User: What is the target, and where does the binder sit on it?

Expert: The target is a Streptomyces protein containing the C-terminal domain of a TetR family transcriptional regulator. The site is mostly helical, with hydrophobic side chains bordered by charged ones, and takes in a short loop and the start of the chain.

User: Here are the sequences, with a 63-residue minibinder as the starting design.

Target: GTDVTMLAAEGLSATERLRAHFAAQASRTSTTGVEYGCLLMTMASEGPTVGDEVGDVVRRSLAAWVGVLAPVIEEGQRSGEITSQEPASDLAAFLIDAFEGAGLRGKATRDEDAAMRSLGLALNAIKA

Starting binder: PSKVDVMILEYLMNVPAKNYKKYAKITVEALKKDDEEAAEILIEPAKEDDEEVAEEIEKILNQ

Predicted starting complex, target first:
Amino acid sequence: GTDVTMLAAEGLSATERLRAHFAAQASRTSTTGVEYGCLLMTMASEGPTVGDEVGDVVRRSLAAWVGVLAPVIEEGQRSGEITSQEPASDLAAFLIDAFEGAGLRGKATRDEDAAMRSLGLALNAIKA
Amino acid sequence: PSKVDVMILEYLMNVPAKNYKKYAKITVEALKKDDEEAAEILIEPAKEDDEEVAEEIEKILNQ
Repeated sequence: GTDVTMLAAEGLSATERLRAHFAAQASRTSTTGVEYGCLLMTMASEGPTVGDEVGDVVRRSLAAWVGVLAPVIEEGQRSGEITSQEPASDLAAFLIDAFEGAGLRGKATRDEDAAMRSLGLALNAIKA
Repeated sequence: PSKVDVMILEYLMNVPAKNYKKYAKITVEALKKDDEEAAEILIEPAKEDDEEVAEEIEKILNQ
């Protein structure tokens, strides 16, 4: 898919690929309406009310997301562009939290730029 | 992650949460299938609800 293929894009640094990955997702949210929000996080928050099998989908999907982001973060750590020494999987989860948490806030405040603004701050924090 | 895991992840990242219980059930069924069947299961219901959403999903899953 398009979002995951951005993580392997030729000619871009690790942080540029991470930014492009999240930007593609944010662009579609702006097009389809910020008022509905992210399906994955809606399923995550409503898990008990929709059943155990939905919980399995959510757990696997979040693990998969960390799994595709972590290798890119490791590349950045090896190259020196990401100076944080935290485990790459923890940094991946941190980026997801910043993006999705601000995305949720943006849904409530009708701020379609919130997710990418917070993602950018998180990227700056791990590059420091 | 498996190809199906990535396919479902991209689906969940890009489909609006409108009617989320329907789409949640669809992803549960897709996870039980191989790559081709999963793609079909994810795309067909969206065509019934919103052709623009279905077209976007189709573009994402066919790359």

How do they fit together?

Expert: The binder's first helix lies against the target's Leu39, Leu40 and Trp65, and its second against the target's Met43, Val54 and Val57. All structures and outcomes here are computed, so any effect on binding is a plausible estimate and not a measurement. Each candidate carries substitutions in the binder and is compared with the parent, the best design so far.

User: What happens with aspartate 5 to tyrosine, lysine 18 to tyrosine and alanine 24 to valine?

Expert: This candidate ranks far lower, and its placement is unreliable. In the parent, Asp5 forms a salt bridge with the target's Arg60, Lys18 touches the target's Tyr36, and Ala24 fits against the target's Met43 and Val54. Lost charge pairing or crowding could be responsible, but the substitutions cannot be judged separately.

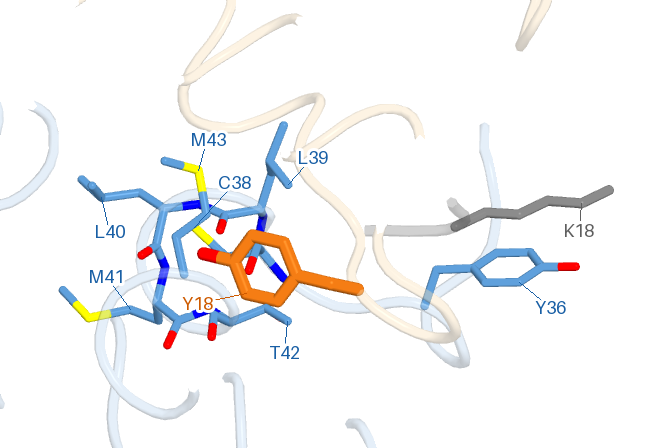
Lysine 18 to tyrosine, overlaid on the parent's pose near Tyr36 and Leu39, with the old side chain gray, the new one orange and target residues blue. The close-ups each come from a single predicted structure, whose polar contacts are dashed; the text counts only contacts that most of the models share.

User: What about leucine 31 to methionine?

Expert: It ranks higher and becomes the parent. Leucine in this second-helix position touches the target's Val57 and Arg60, and the longer, more flexible methionine also reaches Asp56. Elsewhere, the binder's Asp50 and Glu52 gain salt bridges to the target's Arg28, so the benefit may be partly indirect.

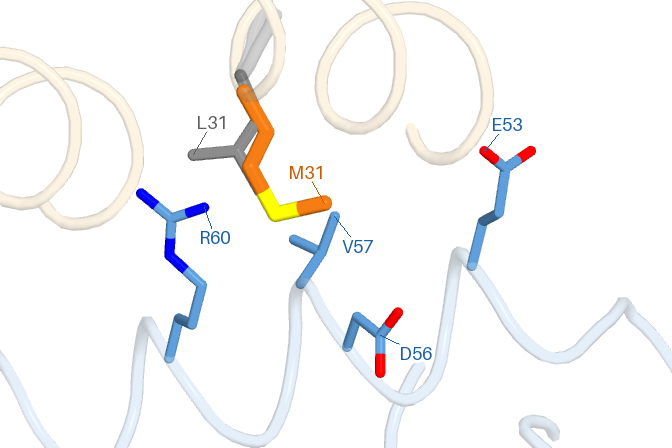
Leucine 31 to methionine, beside the target's Asp56, Val57 and Arg60.

User: And methionine 13 to arginine with valine 53 to isoleucine?

Expert: The pair ranks higher, and both are carried forward. In the first helix, Arg13 keeps methionine's contacts with the target's His21, Gln25 and Trp65, while adding hydrogen bonds to Gln25 and the His21 backbone. Arginine suits such a mixed surface, having a greasy stem and a polar tip. Ile53 touches the target's Arg28 as valine does, and either substitution could contribute.

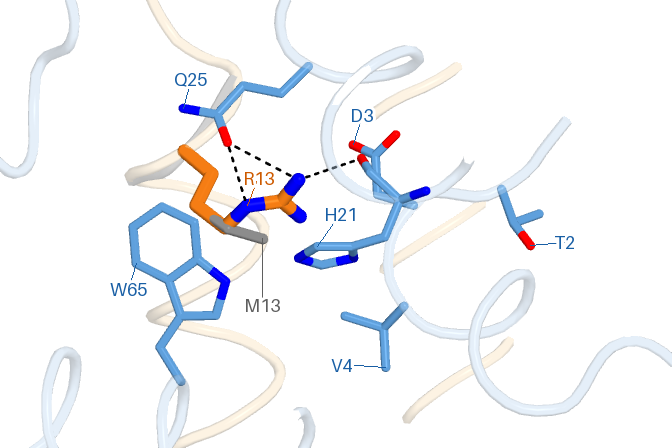
Methionine 13 to arginine, among the target's His21, Gln25 and Trp65.

User: How does glutamate 10 to isoleucine fare?

Expert: The ranking is about the same, so the parent stays. Isoleucine removes a negative charge close to the target's Asp3 and still touches its Val4. That relief may be offset by losses elsewhere, including the backbone hydrogen bond from the binder's Ala17 to the target's Gly37.

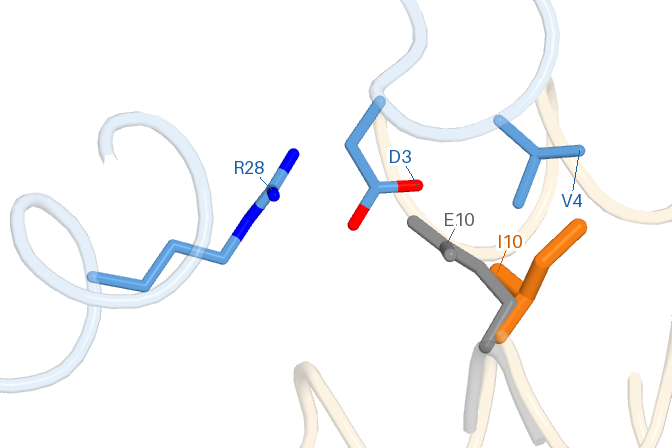
Glutamate 10 to isoleucine, near the target's Asp3 and Val4.

User: What does threonine 27 to alanine do?

Expert: It lifts the candidate higher, making it the new parent. Threonine rests against the target's Val57, which alanine only grazes, and the binder's Tyr20 regains contact with the target's Glu46. Alanine favors helices and might let the second helix settle better, though the contacts alone do not explain the gain.

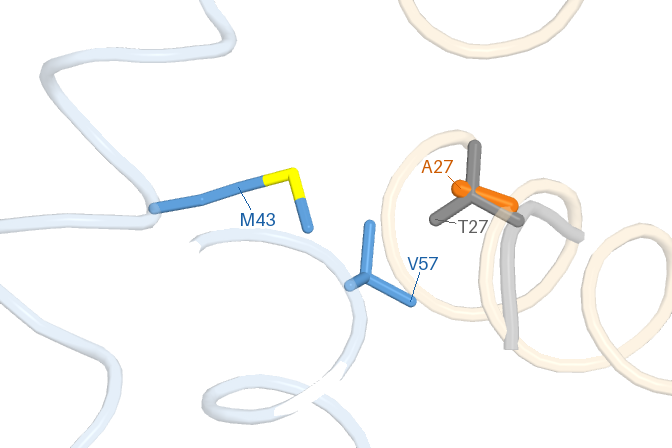
Threonine 27 to alanine, with the target's Met43 and Val57.

User: Suppose we take arginine 13 to methionine and methionine 31 to leucine.

Expert: Reverting both ranks lower. Met13 keeps the nonpolar contacts but loses arginine's hydrogen bonds to the target's His21 and Gln25, plus the salt bridge it makes to Asp3 in this parent. Leu31 touches the same residues as methionine here. The drop agrees with the earlier gains without showing which reversal costs more.

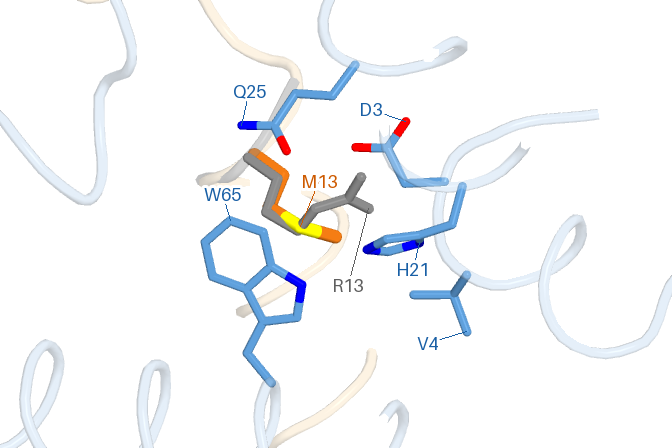
Arginine 13 to methionine, near the target's Asp3, His21, Gln25 and Trp65.

User: What of glutamate 10 to isoleucine, tyrosine 11 to phenylalanine and lysine 21 to aspartate?

Expert: Together they rank higher, and all three enter the parent. Ile10 lies against the target's Asp3 and Val4 without glutamate's charge repulsion. Binder positions 11 and 21 make no consistent contact with the target before or after. Since Ile10 alone makes little difference in an earlier parent, the gain may involve effects within the binder.

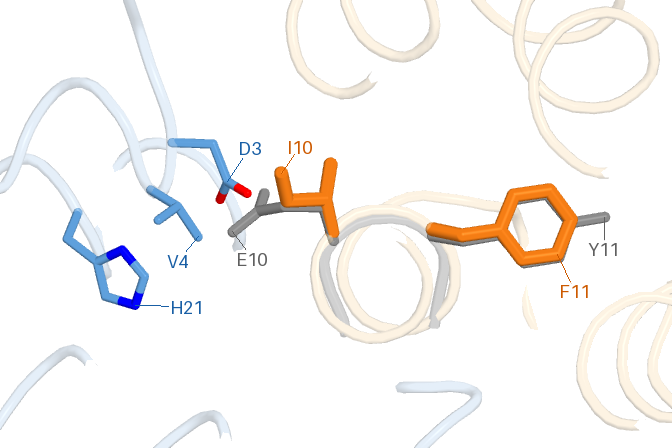
Glutamate 10 to isoleucine and tyrosine 11 to phenylalanine, with the target's Asp3, Val4 and His21.

User: How about asparagine 14 to glutamate with valine 15 to asparagine?

Expert: The result ranks far lower, with no dependable binding arrangement. In the parent, Asn14 ends the first helix and hydrogen bonds to the target's Arg28, while Val15 brushes the target's Leu39. Glutamate might seem a natural partner for arginine, but these substitutions could disturb the turn into the binder's loop.

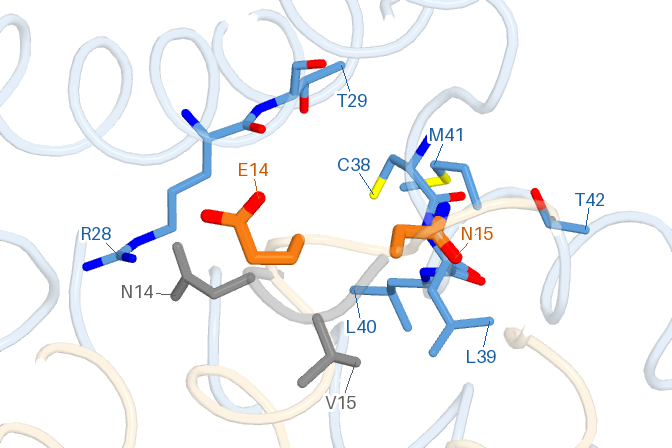
Asparagine 14 to glutamate and valine 15 to asparagine, overlaid on the parent's pose near the target's Arg28 and Leu39.

User: And alanine 17 to serine with lysine 59 to glutamate?

Expert: They leave the ranking essentially level, and neither is kept. In the loop, Ser17 trades alanine's nonpolar contact with the target's Tyr36 for a hydrogen bond to that residue's backbone, still touching Leu39. Binder position 59 meets the target's Thr5 with either charge.

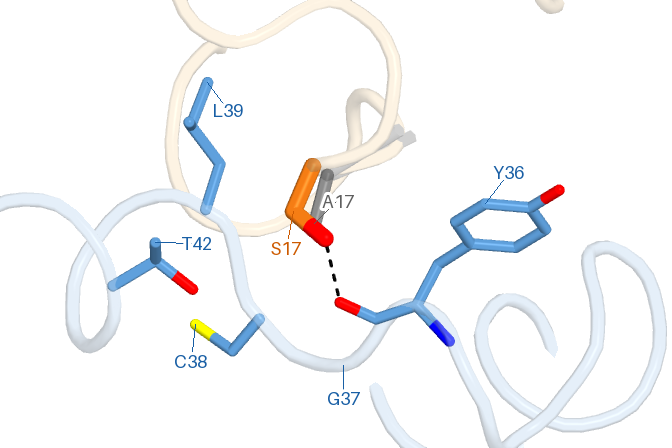
Alanine 17 to serine, beside the target's Tyr36 and Leu39.

User: What follows from glutamate 56 to aspartate?

Expert: It ranks about level with the parent, which stays. The shorter acid in the fourth helix keeps hydrogen bonds to the target's Thr2 and Thr5 and adds contact with Gly1. Meanwhile the binder's Arg13 loses its hold on the target's His21, so gains and losses may cancel.

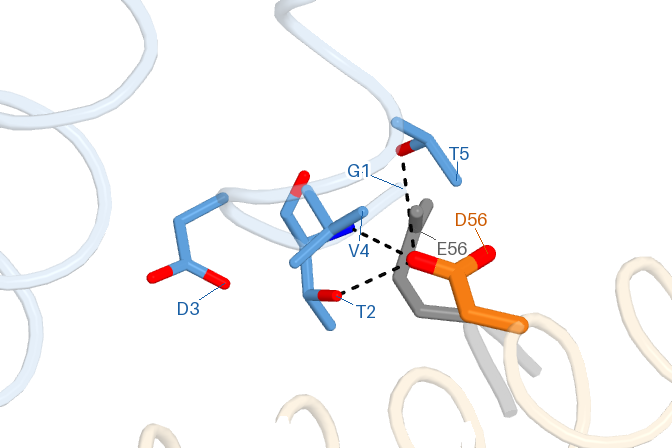
Glutamate 56 to aspartate, near the target's Gly1, Thr2 and Thr5.

User: Consider leucine 12 to tryptophan, lysine 18 to tryptophan and valine 28 to histidine.

Expert: That combination ranks far lower. Leu12 nestles against the target's Leu39, Leu40 and Met43, whereas tryptophan loses Met43 and reaches Val57 and Val58. The binder's Trp18 loses the target's Tyr36, and His28 loses the target's Val54. Bulky rings probably disrupt a close fit, though no single one can be blamed.

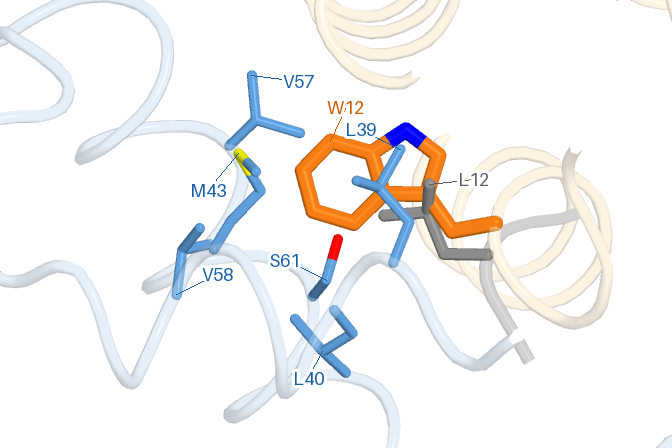
Leucine 12 to tryptophan, among the target's Leu39, Leu40, Met43 and Val57.

User: What about leucine 12 to lysine, valine 15 to serine and alanine 24 to lysine?

Expert: Far lower is where this one ranks, and the prediction cannot place it with confidence. The parent's Leu12 and Ala24 both touch the target's Met43, and Val15 skims its Leu39. Putting lysines against that hydrophobic patch would bury charge, a likely but unproven cause.

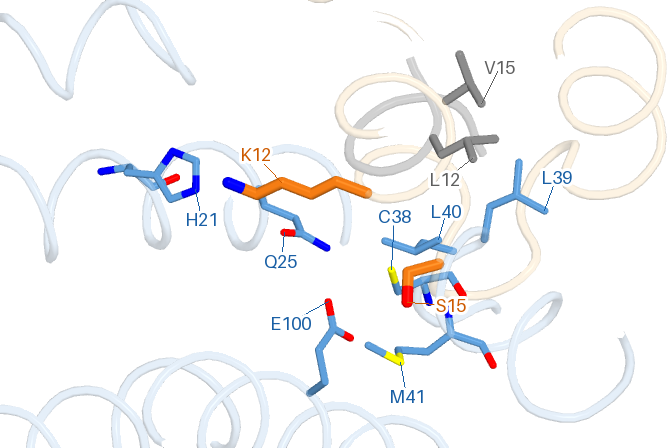
Leucine 12 to lysine and valine 15 to serine, overlaid on the parent's pose near the target's Leu39 and Leu40.

User: How do alanine 17 to isoleucine and glutamate 52 to lysine compare?

Expert: They rank about the same and are not adopted. Ile17 extends alanine's contacts to the target's Glu35 and Gly37, while Lys52 gives up glutamate's salt bridge with the target's Arg28. Either the effects balance or neither matters much.

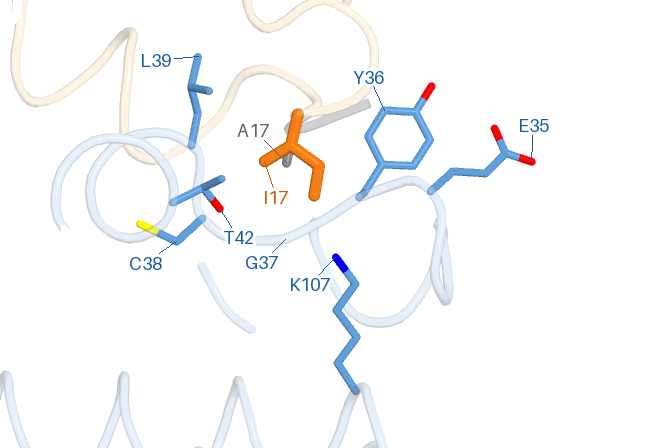
Alanine 17 to isoleucine, along the target's Glu35, Tyr36, Gly37 and Leu39.

User: And leucine 12 to glycine with aspartate 50 to glutamine?

Expert: The candidate falls far lower. Gly12 has no side chain to cover the target's Leu39, Leu40 and Met43, leaving only a backbone hydrogen bond to Leu39. Gln50 loses aspartate's salt bridge with the target's Arg28 and touches Tyr36 instead. Both losses plausibly hurt, and glycine may also weaken the helix.

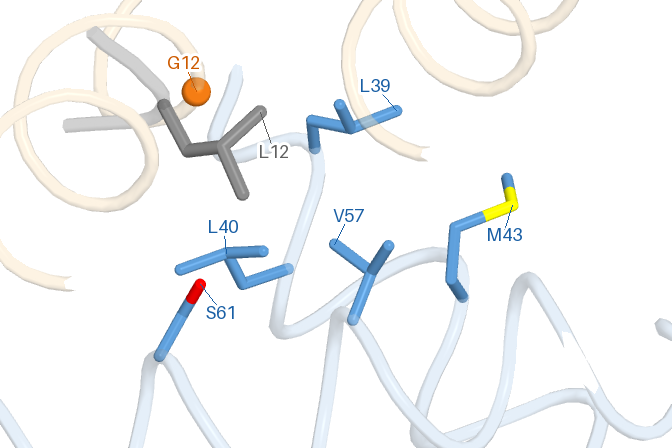
Leucine 12 to glycine, facing the target's Leu39, Leu40 and Met43.

User: What does aspartate 5 to isoleucine give?

Expert: It ranks far lower by itself, and the binder's position becomes uncertain. Aspartate near the start of the first helix pairs with the target's Arg60, which isoleucine cannot do. Losing that salt bridge is the likely cause, and could also explain the earlier candidate carrying Tyr5.

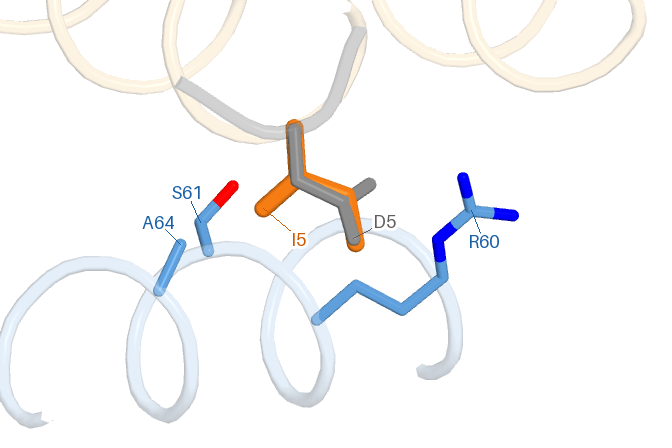
Aspartate 5 to isoleucine, overlaid on the parent's pose near the target's Arg60, Ser61 and Ala64.

User: What about asparagine 14 to arginine with valine 28 to tyrosine?

Expert: These rank lower. Arg14 gains a salt bridge to the target's Asp3 but puts positive charge beside its Arg28, asparagine's hydrogen-bond partner. Tyr28 loses valine's contact with the target's Val54, and the nearby salt bridge from the binder's Lys32 to the target's Glu53 disappears. Repulsion, bulk or both may be responsible.

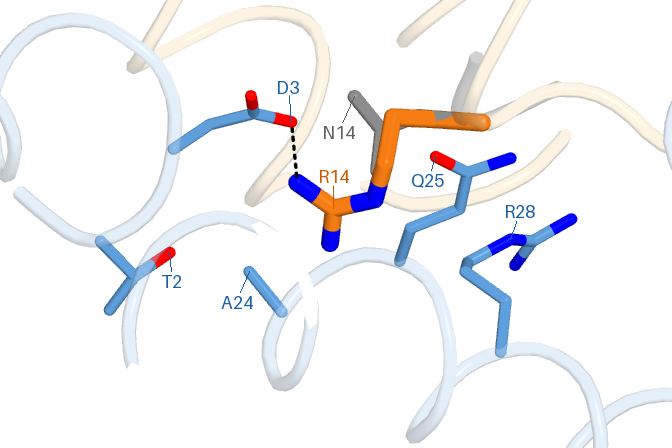
Asparagine 14 to arginine, near the target's Asp3, Gln25 and Arg28.

User: How does alanine 17 to serine do alone?

Expert: The ranking hardly moves, and the parent keeps alanine. Serine again hydrogen bonds to the backbone of the target's Tyr36 and touches Leu39. The new bond may simply replace one that the hydroxyl would make with water.

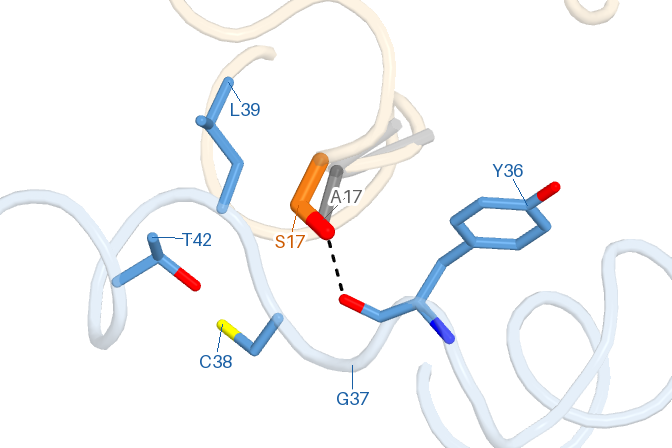
Alanine 17 to serine, with the target's Tyr36, Gly37 and Leu39.

User: And isoleucine 8 to proline, isoleucine 10 to glutamine and tyrosine 20 to phenylalanine?

Expert: This set ranks far lower and yields no trustworthy complex. In the parent, Ile8 lightly contacts the target's Val57 and Ser61, Ile10 meets its Asp3 and Val4, and Tyr20 covers its Leu39, Thr42 and Met43. Proline within the first helix is the main suspect because it breaks backbone hydrogen bonding, but its effect is not isolated.

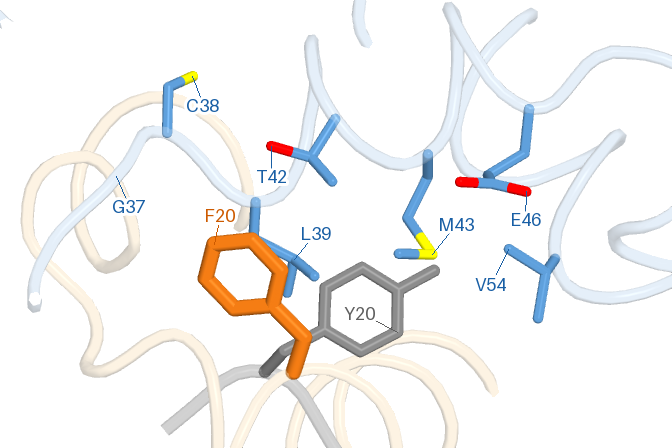
Tyrosine 20 to phenylalanine, beside the target's Leu39, Thr42 and Met43.

User: What happens with arginine 13 to isoleucine and glutamate 56 to valine?

Expert: There is no real change in rank, so the parent stands. Ile13 gives up arginine's polar side-chain bonds but keeps contact with the target's Gln25 and Trp65 and adds Leu40. Val56 loses glutamate's hydrogen bonds to the target's Thr2 and Thr5, though it still touches Thr2. Nonpolar contact may compensate, and neither set of bonds appears essential.

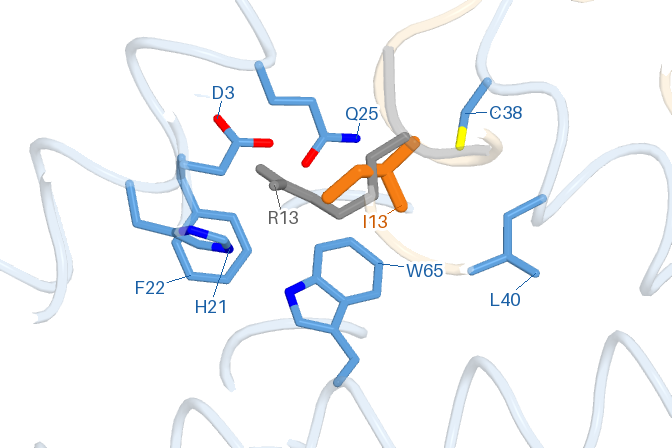
Arginine 13 to isoleucine, among the target's Gln25, Leu40 and Trp65.

User: Which design is best overall?

Expert: The current parent, which ranks far higher than the start and has a confidently predicted interface. It carries Ile10, Phe11, Arg13, Asp21, Ala27, Met31 and Ile53.

Final binder: PSKVDVMILIFLRNVPAKNYDKYAKIAVEAMKKDDEEAAEILIEPAKEDDEEIAEEIEKILNQ

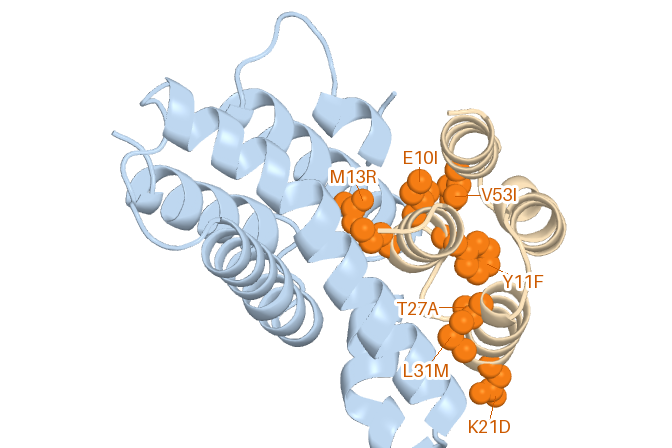
The whole final complex, with the target pale blue, the binder pale orange and side chains that differ from the start as orange spheres.

User: What does this target want from a binder?

Expert: The predictions favor an acid at binder position 5, facing the target's Arg60, and a hydrophobic center with leucine at 12, alanine at 24 and valine at 28 against the target's Leu39, Leu40, Met43, Val54 and Val57. The evidence for Asp5 is direct, while that for the center comes from combined substitutions. Along the second helix, they favor a small alanine at 27 and a flexible methionine at 31.

Binder position 13 covers the target's Gln25 and Trp65, where arginine serves well and isoleucine appears tolerable. The target's Arg28 is met by the binder's Asn14 and Asp50, both worth keeping on present evidence. Binder positions 17, 52, 56 and 59 seem more forgiving.

The predictions argue against removing the charge at binder position 5 and, less directly, against proline in the first helix, changes to the turn at 14 and 15, and charge, large rings or glycine in the hydrophobic center.